The target is the arginine repressor from Paenibacillus.

Target sequence: MHKENGPKSRAVRKRQEALVDLILGGKYNSQQAILDALKEKEKSLDEEFGISQSTLSRDLQVLKIDKSPEGFYVVSSNLEEERMGAALDGLLALANAKAHHPVDFTCITCDEGYEKLIAKGIRGKYKEKVLATICDSGTVVIMHSSSIQGLF

Starting minibinder sequence: SKKEEYKQFYKEFEEILLNKLEKMAKKGELSEEQQKELKKHKRLFKAGKSDGYSSVSDLFKFFFKDQ

Computed backbone of the complex, before any changes:
Amino acid sequence: MHKENGPKSRAVRKRQEALVDLILGGKYNSQQAILDALKEKEKSLDEEFGISQSTLSRDLQVLKIDKSPEGFYVVSSNLEEERMGAALDGLLALANAKAHHPVDFTCITCDEGYEKLIAKGIRGKYKEKVLATICDSGTVVIMHSSSIQGLF
Amino acid sequence: SKKEEYKQFYKEFEEILLNKLEKMAKKGELSEEQQKELKKHKRLFKAGKSDGYSSVSDLFKFFFKDQ
């Protein structure tokens, strides 16, 4: 939501984001084809972007969207990466994702066959302070809060 | 292979969104208009006709609107 200065700026941003996502997901060889697809998206989303051919032409220029040698409109790698970042942010929000830092890990070696029971016991004893356990033949890796002492 | 990884990410994200919305529909949390839109998106996704990039954005904006 940075650089938002009012409803006009938000409306332009939403329109331009819709334009970029449309071009990334399709193959368009003319501005009219893009315009038709945007108008269909307006109907589907029950939104009015107010898009005209002149507005579309300006958006393409501002976003530096042009035809490839193959004849289709393409978005720069930087802009594609921006859209992936926004999609990831949306997923993180949807999942109620929380980052944990700093995190320590402890590697426990043991006889083969005890790994899962050891991990289960550690999770039961320390609960939320254990973020994850990974078991592999004779090894238990514990990702945990740095506050756990005395066990390891 | 980076472009393929992005397409797979978007496909998986779309599937997650559709599953969450289906659960909301079963709980009666979606309007009739929303249920109709969900059904449309589910059909396109199952047919392999959703484009991922646009579909994820459209689903998120329609069902989890930002002002």

Nothing here rests on measurement: every structure and every effect on binding is a computed prediction.

## Round 1

Q: What impact does F13->L + D51->F have on binding strength?

A: Predicted binding strength increases greatly. The starting binder cannot be placed reliably on the target, whereas this one can. Its L13, in helix 1, rests against target A87 and L91, and its loop residue F51 meets target A18, D21, K41 and L45. Leucine plausibly suits that nonpolar patch, and removing an aspartate near target D21 may ease repulsion, but neither edit is tested alone. This design becomes the incumbent, the base for further edits until something beats it.

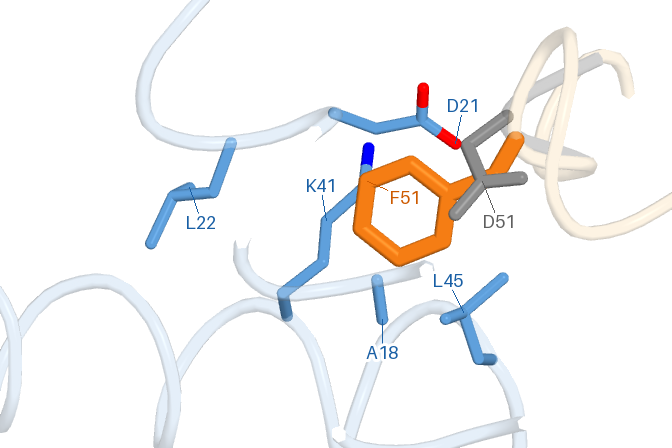
D51->F near target A18, D21, L22, K41 and L45, with the old binder laid onto the new pose (old side chain gray, new orange, target residues blue). Throughout, dashed lines are the polar contacts of just the one model drawn; only those that persist from model to model count as bonds in the text.

## Round 2

Q: Does S57->Y + F60->N do anything to binding at all?

A: Yes, it is predicted to weaken it greatly. In binder helix 3, S57 hydrogen-bonds to target E17; tyrosine merely leans on E17 and R13. Binder F60 covers target G90, where the absent side chain leaves room for a ring, while asparagine finds no lasting contact. The salt bridge from binder D58 to target R13 also goes. Both edits may contribute.

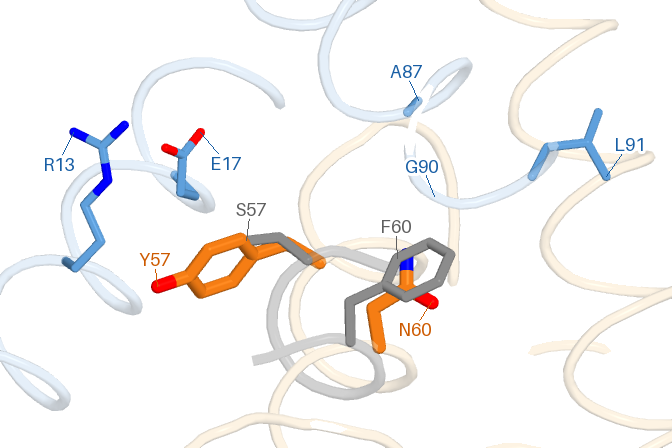
S57->Y + F60->N, with target R13, E17 and G90.

## Round 3

Q: Evaluate Y6->K + F9->Y + I16->W: better binder, worse binder, or equivalent?

A: A worse binder, by prediction. Along binder helix 1, K6 gains a salt bridge to target E80 but gives up tyrosine's hydrogen bond to E81. Binder Y9 keeps target M84 while losing A87, L88 and L91, perhaps because its hydroxyl fits poorly on so nonpolar a surface. Binder W16 makes fuller contact, reaching target L91 and L94, without rescuing the combination.

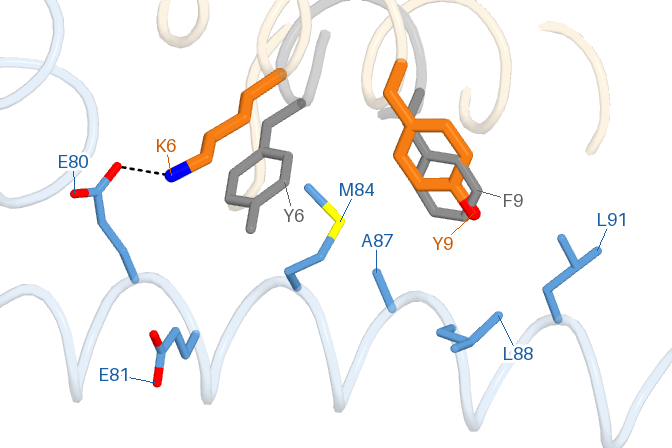
F9->Y + Y6->K, with target E80, E81, M84, A87, L88 and L91.

## Round 4

Q: Can you tell whether H41->K + K61->Y affects how the binder binds?

A: It seems to: modelled binding improves. In binder helix 3, K61 holds a positive charge beside target R13. Tyrosine removes that charge and lies against both R10 and R13, and aromatic rings generally pair well with arginine. In binder helix 2, H41 has no stable partner, and its replacement lysine approaches the likewise positive target R10 and K14. Binder D58 also loses its bridge to target R13. Tyrosine therefore looks the likelier benefit, though it is not isolated. Both edits enter the incumbent.

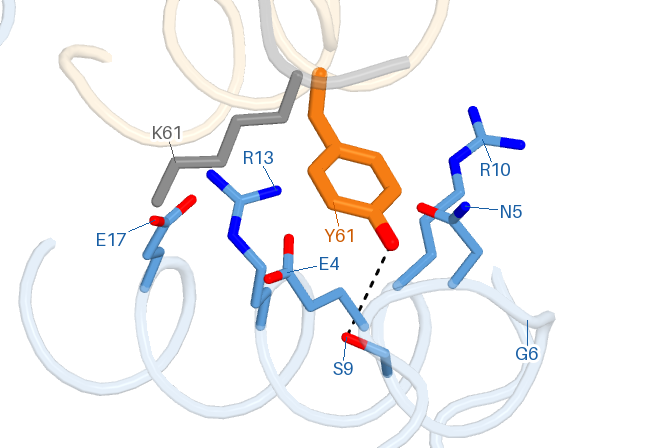
K61->Y, with target R10, R13 and E17.

## Round 5

Q: What is the impact of K3->R + Y10->W + Y61->F?

A: Computed binding strength falls sharply. In binder helix 1, W10 still touches target M84 and A87 and adds R83, but lacks tyrosine's hydrogen bond to the M84 backbone. Binder Y6 loses its bond to target E81, and binder F9 leaves target A87 and L91, so the bulkier ring may unseat the helix. The other edits look milder: binder R3 bonds to the backbone of target L24, and binder F61 retains target R10 and R13.

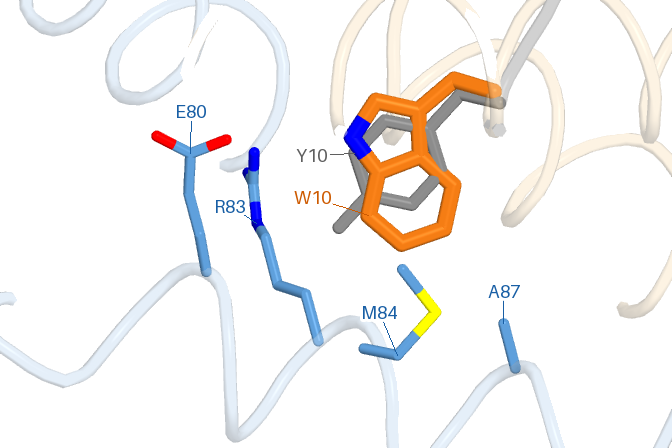
Y10->W, with target E80, R83, M84 and A87.

## Round 6

Q: Does K2->R + K3->F + Y6->L do anything to binding?

A: Yes, it is expected to weaken it. At the start of binder helix 1, R2 drops lysine's salt bridge to target E81. Binder L6 keeps target M84 but loses the contact with E80 and the hydrogen bond to E81. Binder F3 settles against target L24 and G25, apparently too little to repay the lost hold on the glutamates.

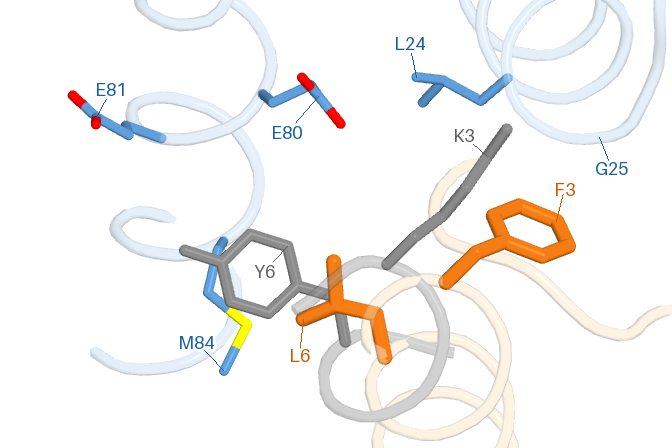
Y6->L + K3->F, with target L24, G25, E80, E81 and M84.

## Round 7

Q: Evaluate F60->W + K65->E: better, worse, or equivalent?

A: About equivalent in prediction, so the incumbent stays. Binder W60 covers target G90 as phenylalanine does, suggesting that either ring serves there. In the binder's tail, E65 only grazes target M1, where lysine has no lasting contact. Binder Y61 loses target R10 and binder F64 loses target L94, at no evident net cost.

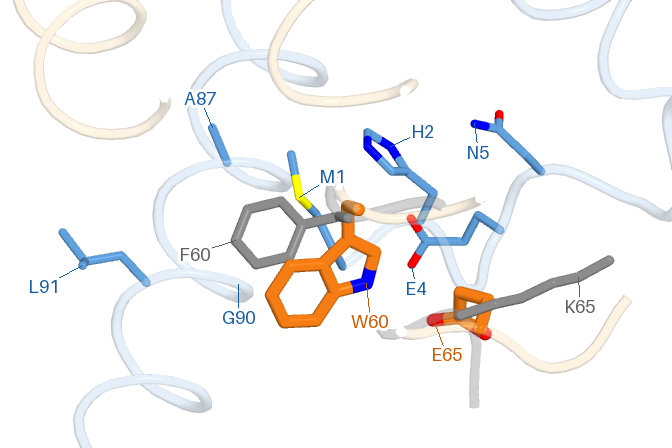
F60->W + K65->E, with target M1, A87, G90 and L91.

## Round 8

Q: Would you say Y10->G + F62->Y affects binding?

A: It seems to: predicted binding weakens greatly. Glycine removes binder Y10's contact with target M84 and A87, backbone hydrogen bond included, and may loosen helix 1. Binder Y6 also loses its contact with target E80 and its bond to E81. In helix 3, either ring at binder position 62 touches target R10, which makes glycine the likelier cause.

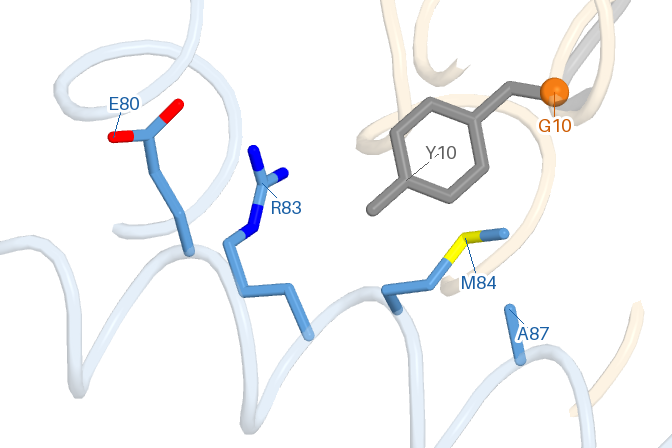
Y10->G, with target E80, R83, M84 and A87.

## Round 9

Q: How does F9->L + R43->L + F62->L change binding strength?

A: Modelled strength drops steeply, and the binder no longer has a dependable placement. In the incumbent, F9 lies against target M84, A87 and L91; R43, in helix 2, forms a salt bridge with target D46; and F62 meets target R10. Leucine offers neither a broad ring nor a charge, but we cannot tell which loss matters most.

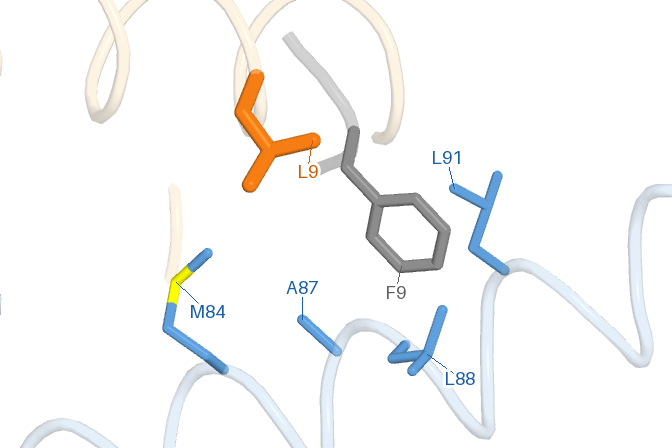
F9->L, with target M84, A87, L88 and L91.

## Round 10

Q: Does F62->Y + F64->L do anything to binding at all?

A: Not really: it is predicted to be about neutral, and neither edit is kept. Binder Y62 preserves the contact with target R10, while L64, in the tail, only brushes the target L94 that phenylalanine rests on. This tolerance strengthens the case against glycine in round 8.

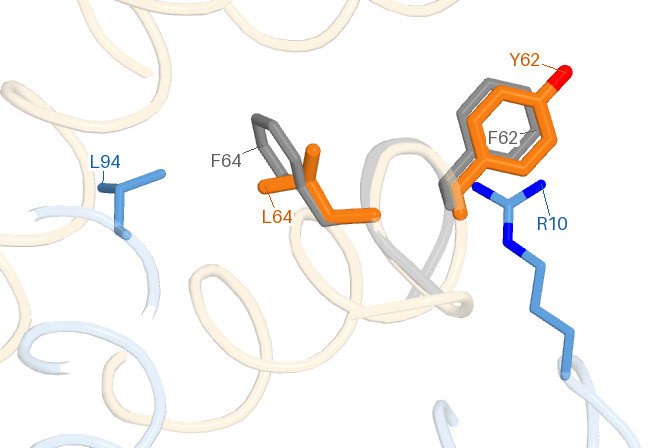
F62->Y + F64->L, with target R10 and L94.

## Round 11

Q: Evaluate L17->R + K49->R: better binder, worse binder, or equivalent?

A: A far worse binder, as modelled, with no trustworthy bound arrangement. The incumbent's L17, in helix 1, sits against target L94, and its loop residue K49 skims target S44 and L45. Lysine to arginine is conservative, so placing a charge at the nonpolar position 17 is the stronger suspect, though there are no new contacts to confirm it.

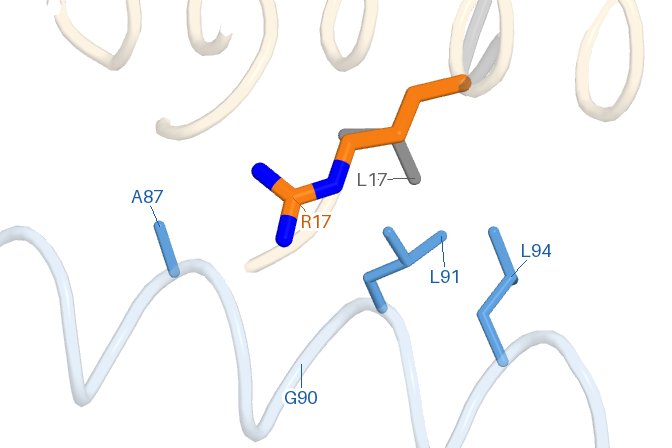
L17->R laid onto the earlier design's pose, with target A87, G90, L91 and L94.

## Round 12

Q: Can you tell whether Y6->K + S57->G + Y61->M affects binding?

A: It seems to: computed binding weakens severely, and the binder's position becomes uncertain. The edits remove binder Y6 from target E80, E81 and M84, the binder S57 hydroxyl that bonds to target R13 and E17, and the binder Y61 ring against target R10 and R13. Disturbing helices 1 and 3 together may leave too little to anchor the binder.

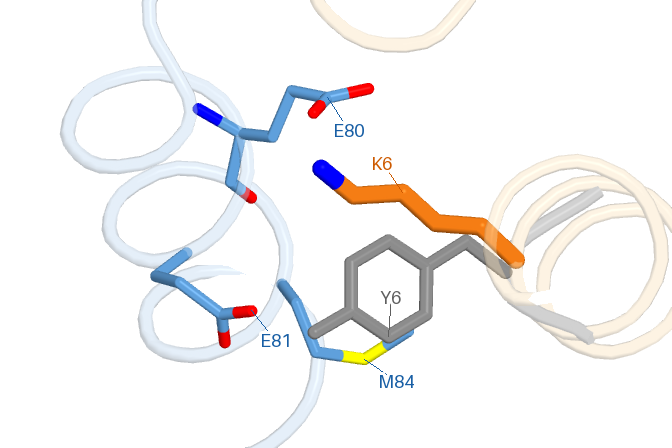
Y6->K laid onto the earlier design's pose, with target E80, E81 and M84.

## Round 13

Q: What impact does Y10->S + G52->T have?

A: Predicted binding strength decreases greatly. Binder S10 has a hydroxyl but seems too short to replace tyrosine: it hardly reaches target M84, and both the backbone bond and the A87 contact vanish. Binder Y6 and S57 lose their bonds to target E81 and E17, and new bonds from binder Y53 and S54 to the target backbone do not compensate. Binder T52, like glycine, only grazes target D21.

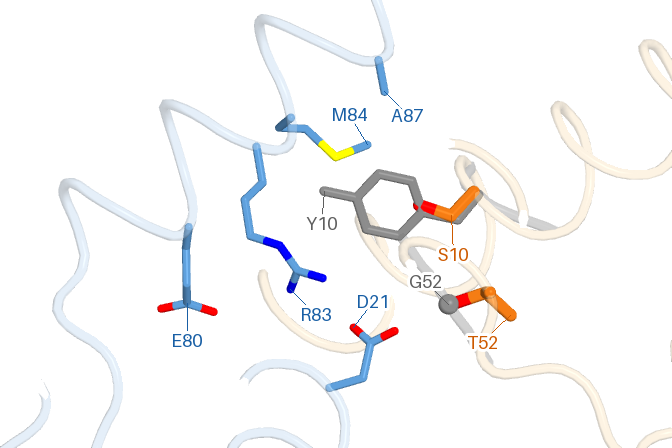
Y10->S + G52->T, with target D21, M84 and A87.

## Round 14

Q: Does Y6->N + F9->H + Y53->F do anything to binding?

A: Yes, it weakens it greatly in the prediction. Binder N6 and H9 keep only target M84, giving up E80, E81, A87 and L91, and binder Y10 loses its backbone bond to target M84. In helix 3, binder F53 retains tyrosine's contacts with target E17, R83, A86 and A87 and adds a backbone bond to D21. The smaller, more polar residues in helix 1 probably explain the loss.

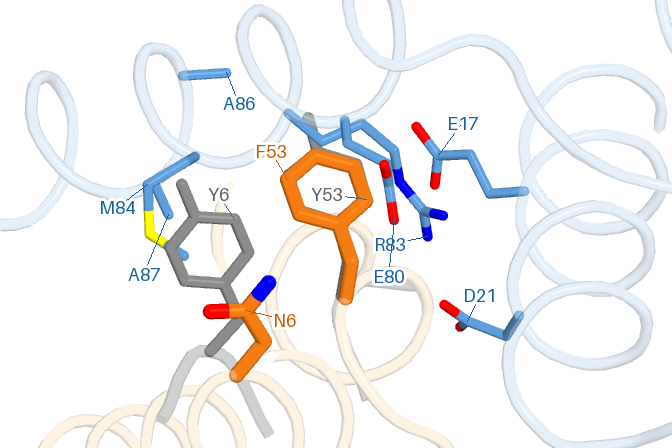
Y53->F + Y6->N, with target E17, D21, E80, R83, M84, A86 and A87.

## Round 15

Q: Evaluate F9->P + F64->L: better, worse, or equivalent?

A: Far worse, by prediction. Proline loses binder F9's hold on target M84, A87 and L91, and tends to disrupt helices. Binder Y6 moves from target E80, E81 and M84 to D21 and L24, suggesting a displaced helix 1. Binder L64 again only brushes target L94, but that edit is tolerated in round 10, which points to proline.

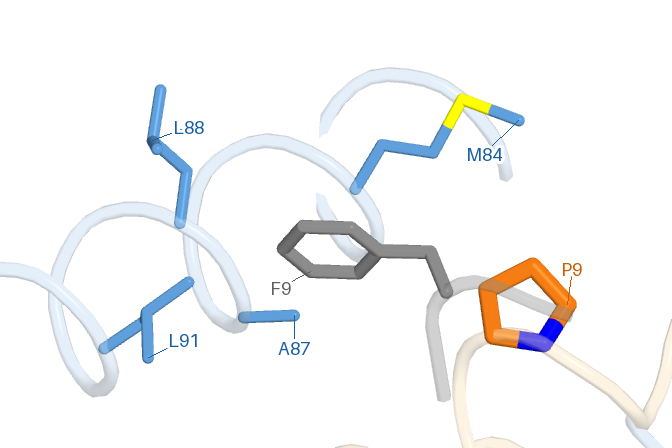
F9->P, with target M84, A87, L88 and L91.

## Round 16

Q: Would you say Y6->P + R43->M affects how the binder binds?

A: It seems to: modelled binding weakens. Binder P6 scarcely reaches target M84 and abandons E80 and E81. Uncharged M43 cannot make arginine's salt bridge to D46 in the target's loop, and binder K40 stops resting on that aspartate too. Either site could account for the decline.

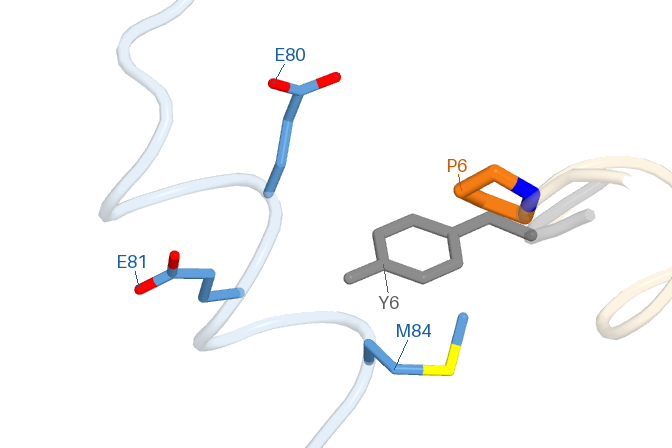
Y6->P, with target E80, E81 and M84.

## Round 17

Q: What is the impact of L17->M + F51->L + K65->L?

A: Predicted binding strength is essentially unaffected, and the incumbent stays. Binder M17 touches target L94 more lightly than leucine but remains nonpolar. Binder F51, despite its round 1 contacts, has no lasting partner in the present incumbent; L51 meets target A18, D21, K41 and L45 without a net gain for the design. Binder position 65 makes no stable contact either way.

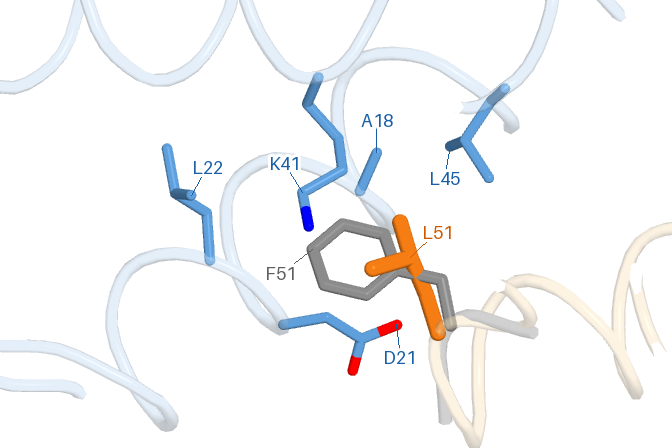
F51->L, with target A18, D21, L22, K41 and L45.

## Round 18

Q: Does K3->R + I16->L + G52->D do anything to binding at all?

A: Yes, it is predicted to strengthen it, and this design becomes the incumbent. Where binder K3 only grazes target L24, R3 lies against it and forms a salt bridge with target E80. Binder L16 lightly touches target L91 as well as L94. Binder D52 presses closer than glycine to target D21, despite their shared negative charge. Meanwhile, binder F9 loses target A87 and binder L17 loses target L94. Arginine offers the clearest explanation, but it is not isolated, and it also appears in round 5's losing combination.

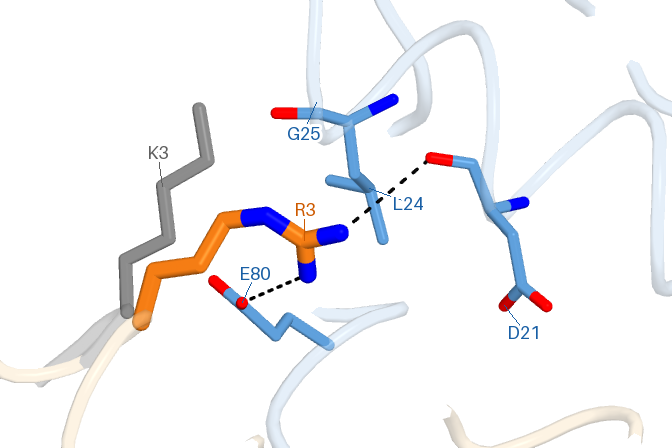
K3->R, with target D21, L24, G25 and E80.

## What the target wants

The best design overall comes from round 18 and carries K3->R + F13->L + I16->L + H41->K + D51->F + G52->D + K61->Y. It is predicted to bind far better than the start, with a confidently modelled interface.

Final sequence: SKREEYKQFYKELEELLLNKLEKMAKKGELSEEQQKELKKKKRLFKAGKSFDYSSVSDLFYFFFKDQ

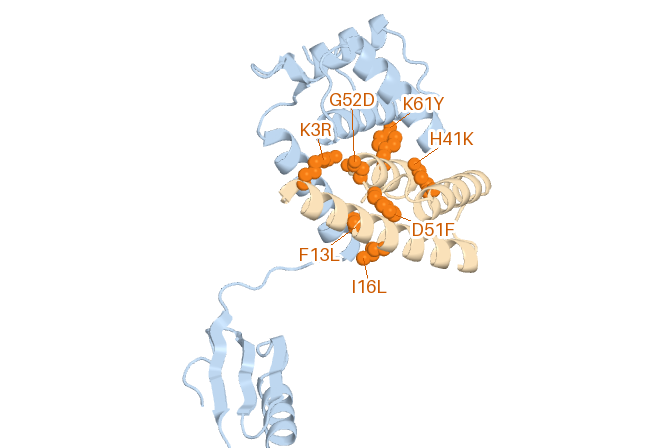
The final complex, with the target pale blue, the binder pale orange and side chains that differ from the start as orange spheres.

On binder helix 1, the predictions favor aromatic and nonpolar side chains facing target M84, A87 and L91: phenylalanine at 9, leucine at 13, and tyrosines at 6 and 10, which also hydrogen-bond to target E81 and the M84 backbone. Positive residues at binder positions 2 and 3 complement target E81 and E80.

On binder helix 3, they favor a small hydrogen-bonding serine at 57 for target R13 and E17, a ring at 60 over target G90, and rings at 61 and 62 beside the target's arginines. Binder Y53 spans target E17, R83 and A87, while positive K40 and R43 in helix 2 engage the target's acidic E47 and D46.

The predictions tolerate similar side chains at binder positions 17, 51, 60, 62 and 64. They disfavor designs that replace binder Y6, F9 or Y10, put proline or glycine in helix 1, add a charge at 17 or remove the one at 43. Because every round combines edits, these preferences for individual positions remain inferences.